The target is a response regulator from Enterobacterales, or possibly one domain of it.

Target sequence: MALLDDDANITESLKEILSNDYYQVDTYDNLKKLTQAVATNPYDAYVLDWIIGDETSFKLVKAIRSSKNKNAMIIVLTGQLSGIKDDEIVKSIHDYDIVGPYEKPIKSGIIKSNIEKYFAR

Starting minibinder sequence: SILEDYIRRIREELEKFKKYRGTPEGEKIAEELYRLRARFIKYIYLELDKLPPDSYNSELYRELVAGFRFSVAVHKEVKRLQ

A model of the two together, with the target as the first chain:
């Protein structure tokens, strides 16, 4: 599972809470590094902040859906739900099968529950 | 409360950082602020997970969200000033 947020205190806290014997949690603070990882060693699940610097995670969502693990679970987080109604988030929901978006801070139980449901199918 | 204590301590460290920014002392303060923020964010997530599913209108939920947003704003301010 990969977590993406430019605030390392967020990703490290979630990593510590979510880590268990069934999966590894890796953290990323920029889109370029995670996009490179998706191309070489894709994850089964992603938790992505939608806004990273001046960009969105939309290109990354597309890269994941074109990767070797195209059916990975993708959860999208936002700092402010009411402020995000751009074409890219709408397309991500409709065309690219993302979960959410959820406002930060997300309860870690929501992440765990989605993982369990998604991979129990 | 623990939440208010974190906010007060983080605010104090942020003001120190602003005073000494661009110096070796300011870099040391930034490291202390990073560690303090790490503890606070973890505390917030742990407390959120203790809340029942129907708690989204509770005073504690709103205070935890406000604390989280404050911590994110501090992160952005430190980045802007560096």
């Amino acid at each position: 599972m990969a977590l993406l947020d430019d605030d390392a205190n967020i990703t490290e806290s979630l990593k510590e809470i979510l880590s268990n014997d069934y999966y590894q949690v890796d953290t990323y603070d920029n889109l370029k590094k995670l996009t490179q990882a998706v191309a070489t060693n894709p994850y089964d699940a992603y938790v992505l902040d939608w806004i990273i610097g001046d960009e969105t995670s939309f290109k990354l969502v597309k890269a994941i859906r074109s990767s070797k693990n195209k059916n990975a679970m993708i959860i999208v987080l936002t700092g402010q739900l009411s402020g995000i109604k751009d074409d890219e988030i709408v397309k991500s929901i409709h065309d690219y099968d993302i979960v959410g978006p959820y406002e930060k801070p997300i309860k870690s139980g929501i992440i765990k529950s989605n993982i369990e449901k998604y991979f129990a199918r | 409360s623990i939440l208010e204590d974190y906010i007060r301590r983080i605010r104090e460290e942020l003001e120190k950082f602003k005073k000494y920014r661009g110096t070796p002392e300011g870099e040391k303060i930034a490291e202390e602020l990073y560690r303090l923020r790490a503890r606070f964010i973890k505390y917030i997530y742990l407390e959120l997970d203790k809340l029942p599913p129907d708690s989204y209108n509770s005073e504690l939920y709103r205070e935890l969200v406000a604390g989280f947003r404050f911590s994110v704003a501090v992160h952005k301010e430190v980045k802007r000033l560096q």

All structures and binding effects described here were computed, and none was measured in a laboratory.

The first mutant combined K42D and Y45E in the binder's second helix, and predicted affinity fell. K42 had formed a salt bridge with the target's E16, whereas D42, though hydrogen-bonded to target S13, set one negative charge beside another. Y45 had spread across the target's S13, L14, I17 and P105, while E45 reached only I17. Charge repulsion and lost hydrophobic cover were both plausible causes, and the paired edits could not separate them.

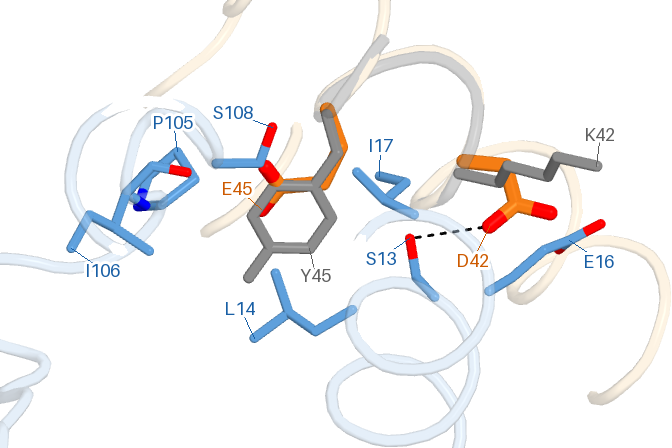
Y45E and K42D near target S13, L14, E16, I17 and P105, with old side chains in gray, new ones in orange and target residues in blue. The close-ups each come from a single predicted structure, whose polar contacts are dashed; only those that persist from model to model count as bonds in the text.

Y34G, earlier in the same helix, was disfavored by the calculation. The tyrosine had rested against target A8 and N9 and made a backbone hydrogen bond with N9, which glycine only grazed. The binder's A38 and I41 picked up contacts nearby, while its Y45 lost touch with target S13. The gains apparently could not replace the ring.

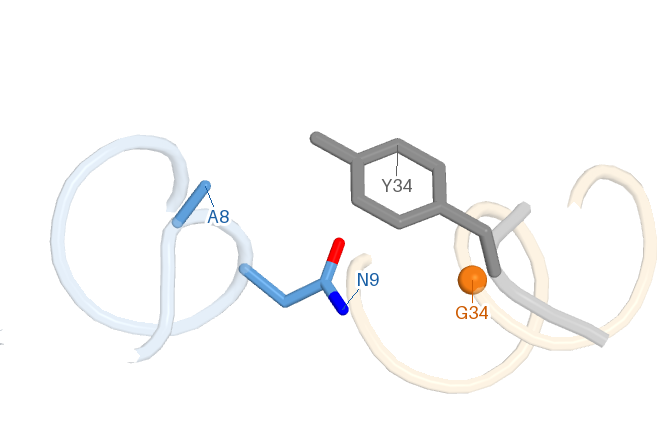
Y34G beside target A8 and N9.

With L46F, predicted binding was essentially unchanged. The leucine had leaned on target I17, and the phenylalanine found no lasting partner, suggesting that this contact contributed little.

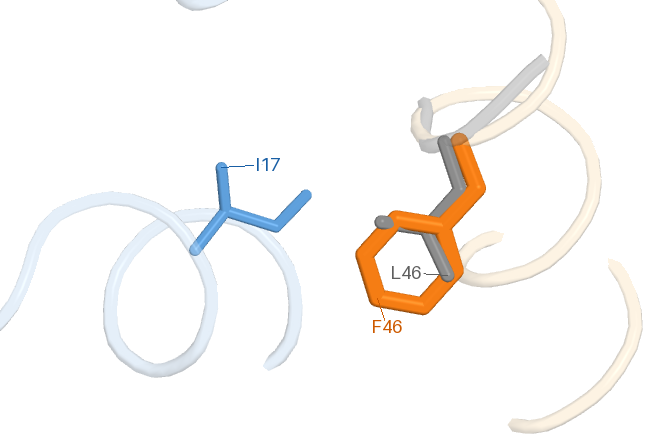
L46F beside target I17.

Pairing K42Q with P53D also left predicted affinity about level. Q42 traded the salt bridge to target E16 for a neutral hydrogen bond, and binder H75 gained a hydrogen bond to the backbone of target D6. Loop position 53 only brushed target K107, as either proline or aspartate. The result hinted that position 42 did not need a positive charge.

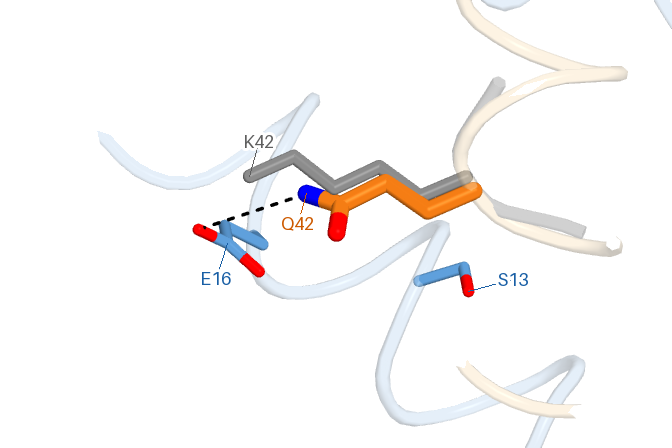
K42Q near target S13 and E16.

Next came K42L, and predicted affinity rose. Leucine gave up the salt bridge but kept the backbone hydrogen bond to target S13, and it nestled against S13, E16 and I17. Binder I41 also gained contact with target I10. An exposed salt bridge often earns little because water competes for both charges, so covering nonpolar surface around I17 was probably the better trade. This mutant became the parent sequence.

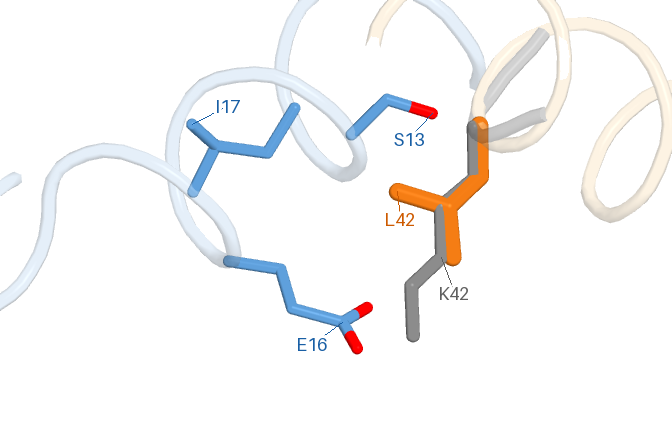
K42L among target S13, E16 and I17.

Y34Q together with D49S was expected to hurt. Glutamine lost the tyrosine's hold on target A8 and N9, keeping only a faint touch on N9. At the far end of the helix, D49 had hydrogen-bonded to both the backbone and side chain of target S108, which the shorter serine hardly reached. A new contact between binder Y61 and target K107 did not appear to compensate, and either edit could have been responsible.

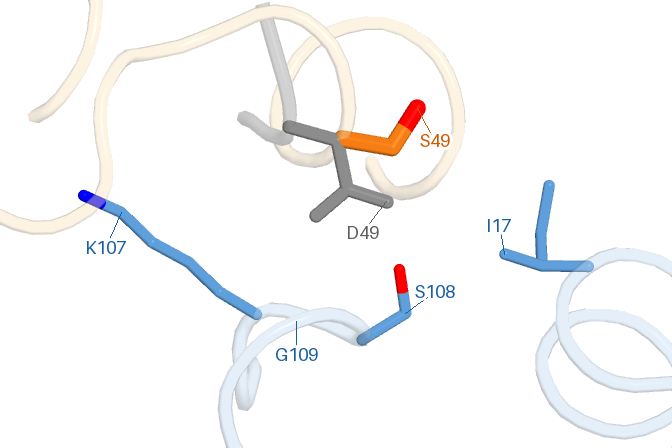
D49S near target I17, K107, S108 and G109.

Predicted binding was far weaker for the mutant carrying R37I and L48D. In the parent sequence, R37 had formed a salt bridge with target D7, and L48 had lain against target P105 and K107. The mutant could not be placed reliably on the target, so its contacts were unknown. Removing a charge pair and putting a carboxylate beside a proline ring could each have been costly.

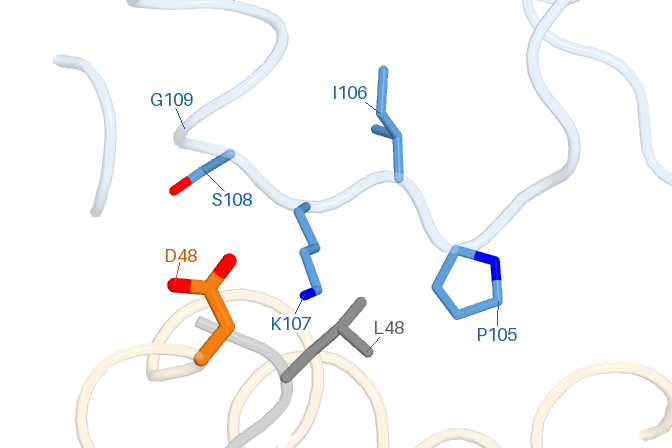
L48D near target P105, I106, K107, S108 and G109, with the mutant overlaid on the parent sequence's pose.

Y34L lowered predicted affinity. Like glycine and glutamine before it, leucine scarcely met target N9. Binder I41 also lost target I10, and binder K79 lost its salt bridge with target D6. A hydrophobic side chain was evidently not enough here, and the reach and flat face of tyrosine probably mattered.

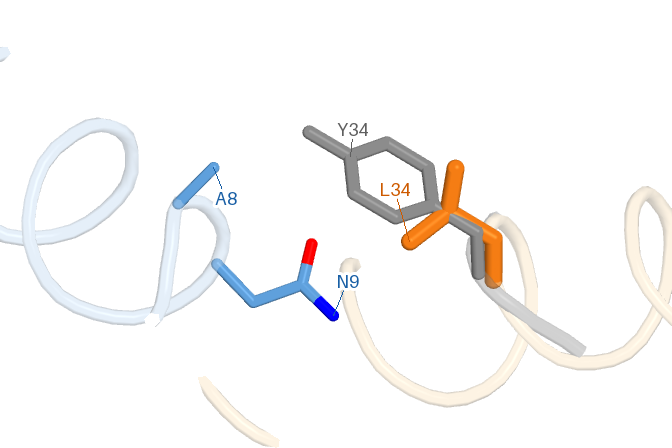
Y34L beside target A8 and N9.

The calculation strongly disfavored D49S combined with V65M. S49 held no lasting contact with the target, so the hydrogen bonds to S108 were gone again. In the third helix, M65 kept the valine's contact with target P105 and extended to E103. The lost bonds were a likely contributor, but D49S was never tested alone, and the longer methionine may have fitted poorly too.

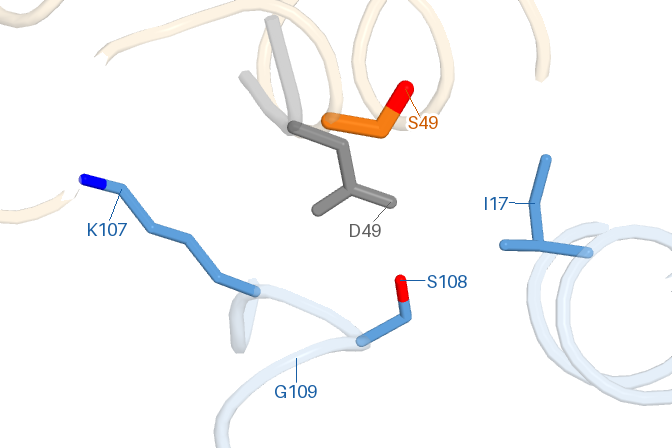
D49S with target I17, K107, S108 and G109.

I41Q brought a large fall in predicted affinity. The isoleucine had sat against target N9 and I10, and glutamine retained only N9. The losses spread, as binder L42 no longer rested against target S13, L46 left target I17, and K79 parted from target D6. A branched hydrocarbon beside I10 seemed to seat the whole helix in a way that a polar amide could not.

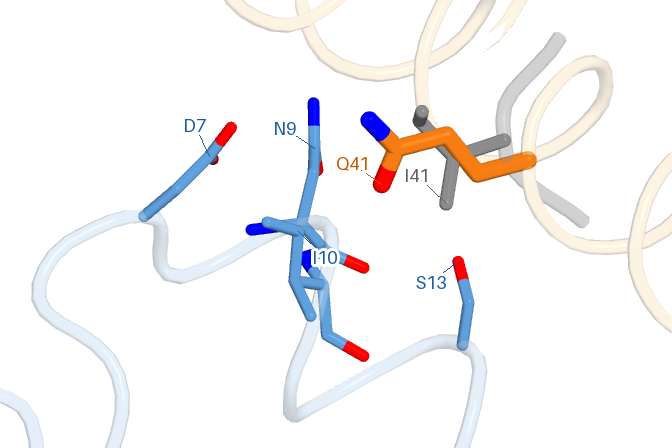
I41Q near target D7, N9, I10 and S13.

Predicted binding was stronger with L14F and A38G. Binder position 14, in the first helix, had no persistent target contact as either residue, and position 38 only skimmed target N9 and S13 before and after. The contacts therefore did not explain the gain, and neither edit could be credited alone. Both were carried forward with K42L as the new parent sequence.

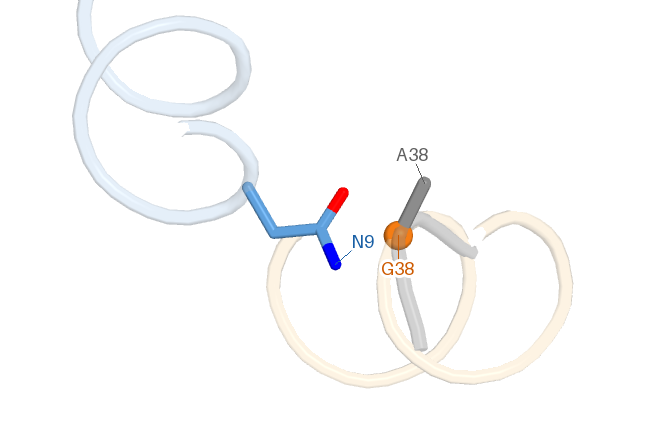
A38G beside target N9.

H75N, in the third helix, made no appreciable difference to predicted affinity. Asparagine kept the histidine's contact with target D7 and added a hydrogen bond to it, while binder K79 gained one to the backbone of target D6. The new bonds may simply have replaced bonds to water.

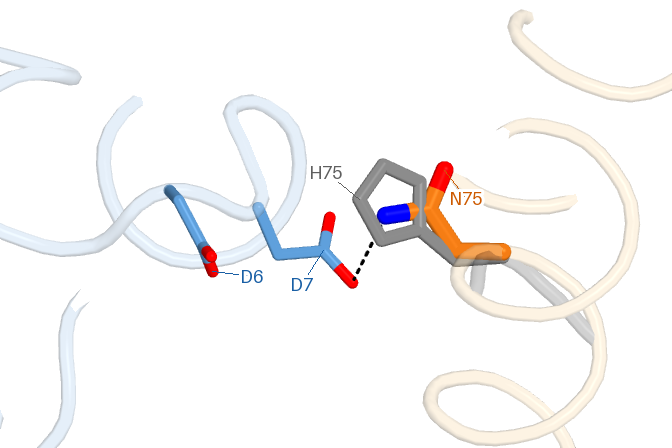
H75N near target D6 and D7.

The combination of K18L and L46R was neither favored nor disfavored by the calculation. Position 18, in the first helix, had no regular partner on the target either way. R46 exchanged the leucine's contact with target I17 for a salt bridge with E16. Along with L46F, this suggested that position 46 tolerated quite different chemistry.

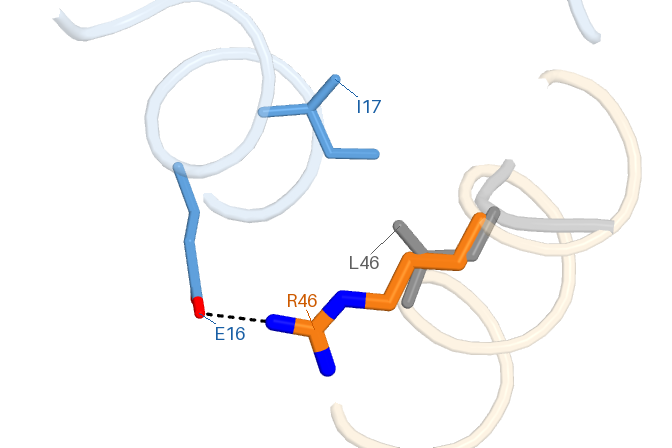
L46R near target E16 and I17.

E27D left predicted binding where it was. The edit shortened an acidic side chain near the start of the second helix, where neither version engaged the target.

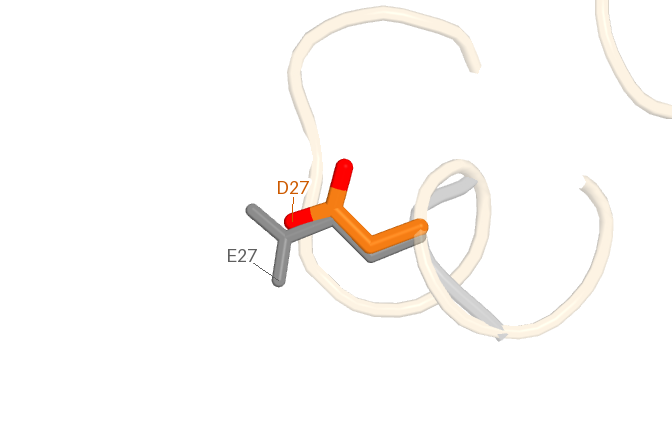
E27D, with no target residue close enough to show.

When E27D was paired with R35N, predicted affinity again held steady. Neither position had a stable target contact before or after, which probably explained why losing the arginine's charge mattered so little.

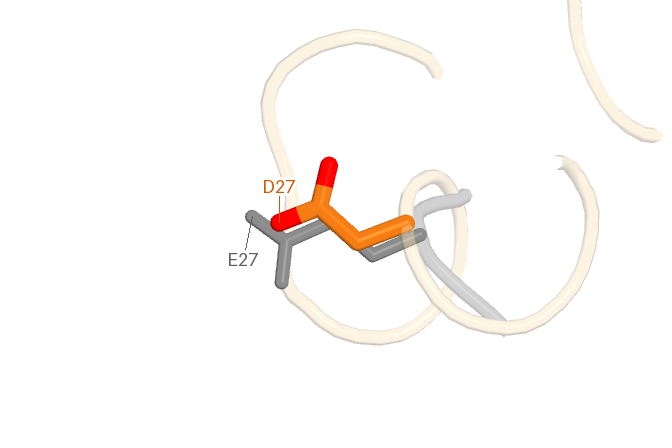
E27D in the paired mutant, with no target residue near enough to draw.

E31R was expected neither to help nor to hurt. It reversed a charge on the second helix, but neither glutamate nor arginine settled against the target.

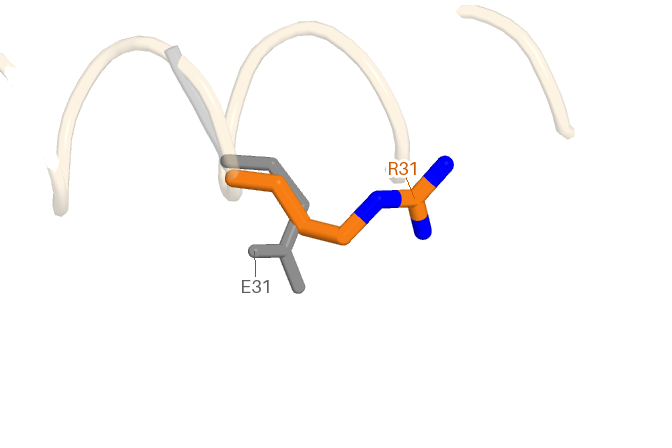
E31R, with no target residue within drawing range.

L42F with L51M gave about the same predicted affinity as the parent sequence. Phenylalanine reproduced the leucine's contacts with target S13, E16 and I17, including the backbone hydrogen bond. Loop position 51 still only brushed target K107, although binder Y56 gained contact with that lysine. The patch facing position 42 appeared to accept a larger hydrophobic group without rewarding it.

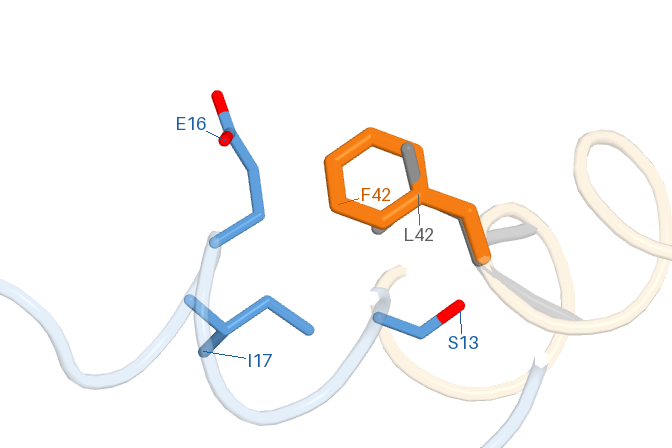
L42F among target S13, E16 and I17.

The best design overall carried L14F, A38G and K42L. Its predicted binding was far stronger than that of the starting design, and its interface was modelled with confidence.

Final sequence: SILEDYIRRIREEFEKFKKYRGTPEGEKIAEELYRLRGRFILYIYLELDKLPPDSYNSELYRELVAGFRFSVAVHKEVKRLQ

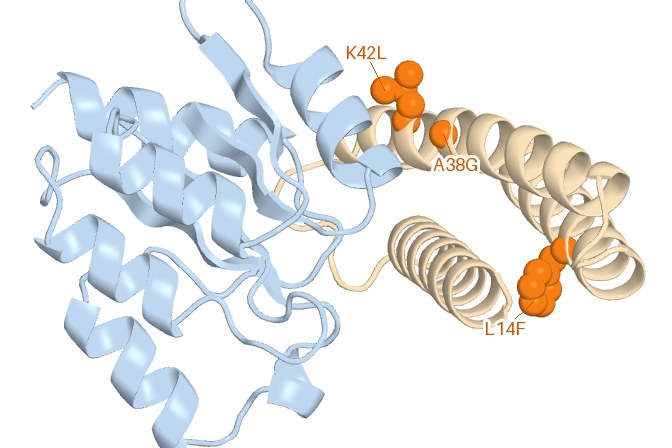
The final complex, with the target in pale blue, the binder in pale orange and the side chains that differ from the start as orange spheres.

For this target, the predictions favored a hydrophobic center on the binder's second helix: isoleucine at 41 against target N9 and I10, leucine or perhaps phenylalanine at 42 against target S13, E16 and I17, and tyrosine at 34 over target N9. Binder Y45 bridged the target's L14, I17 and P105, with L48, V65 and F68 also gathered around P105. Polar anchors flanked this center, with binder R37 paired to target D7 and binder D49 bonded to target S108. Support for Y45, L48, V65, R37 and D49 came only from paired edits, and F68 was never varied, nor was R69, which formed a salt bridge with target E103 in the final model.

The calculations argued against smaller, nonaromatic residues at 34 and a polar one at 41. Less directly, they warned against acidic residues at 42, 45 or 48 and against giving up R37 or D49. Binder positions 27, 31, 35, 46 and 75 tolerated the edits tried, and extra hydrogen bonds or salt bridges at the edges brought no predicted gain. F14 and G38 were favored as a pair, for reasons the contacts did not reveal.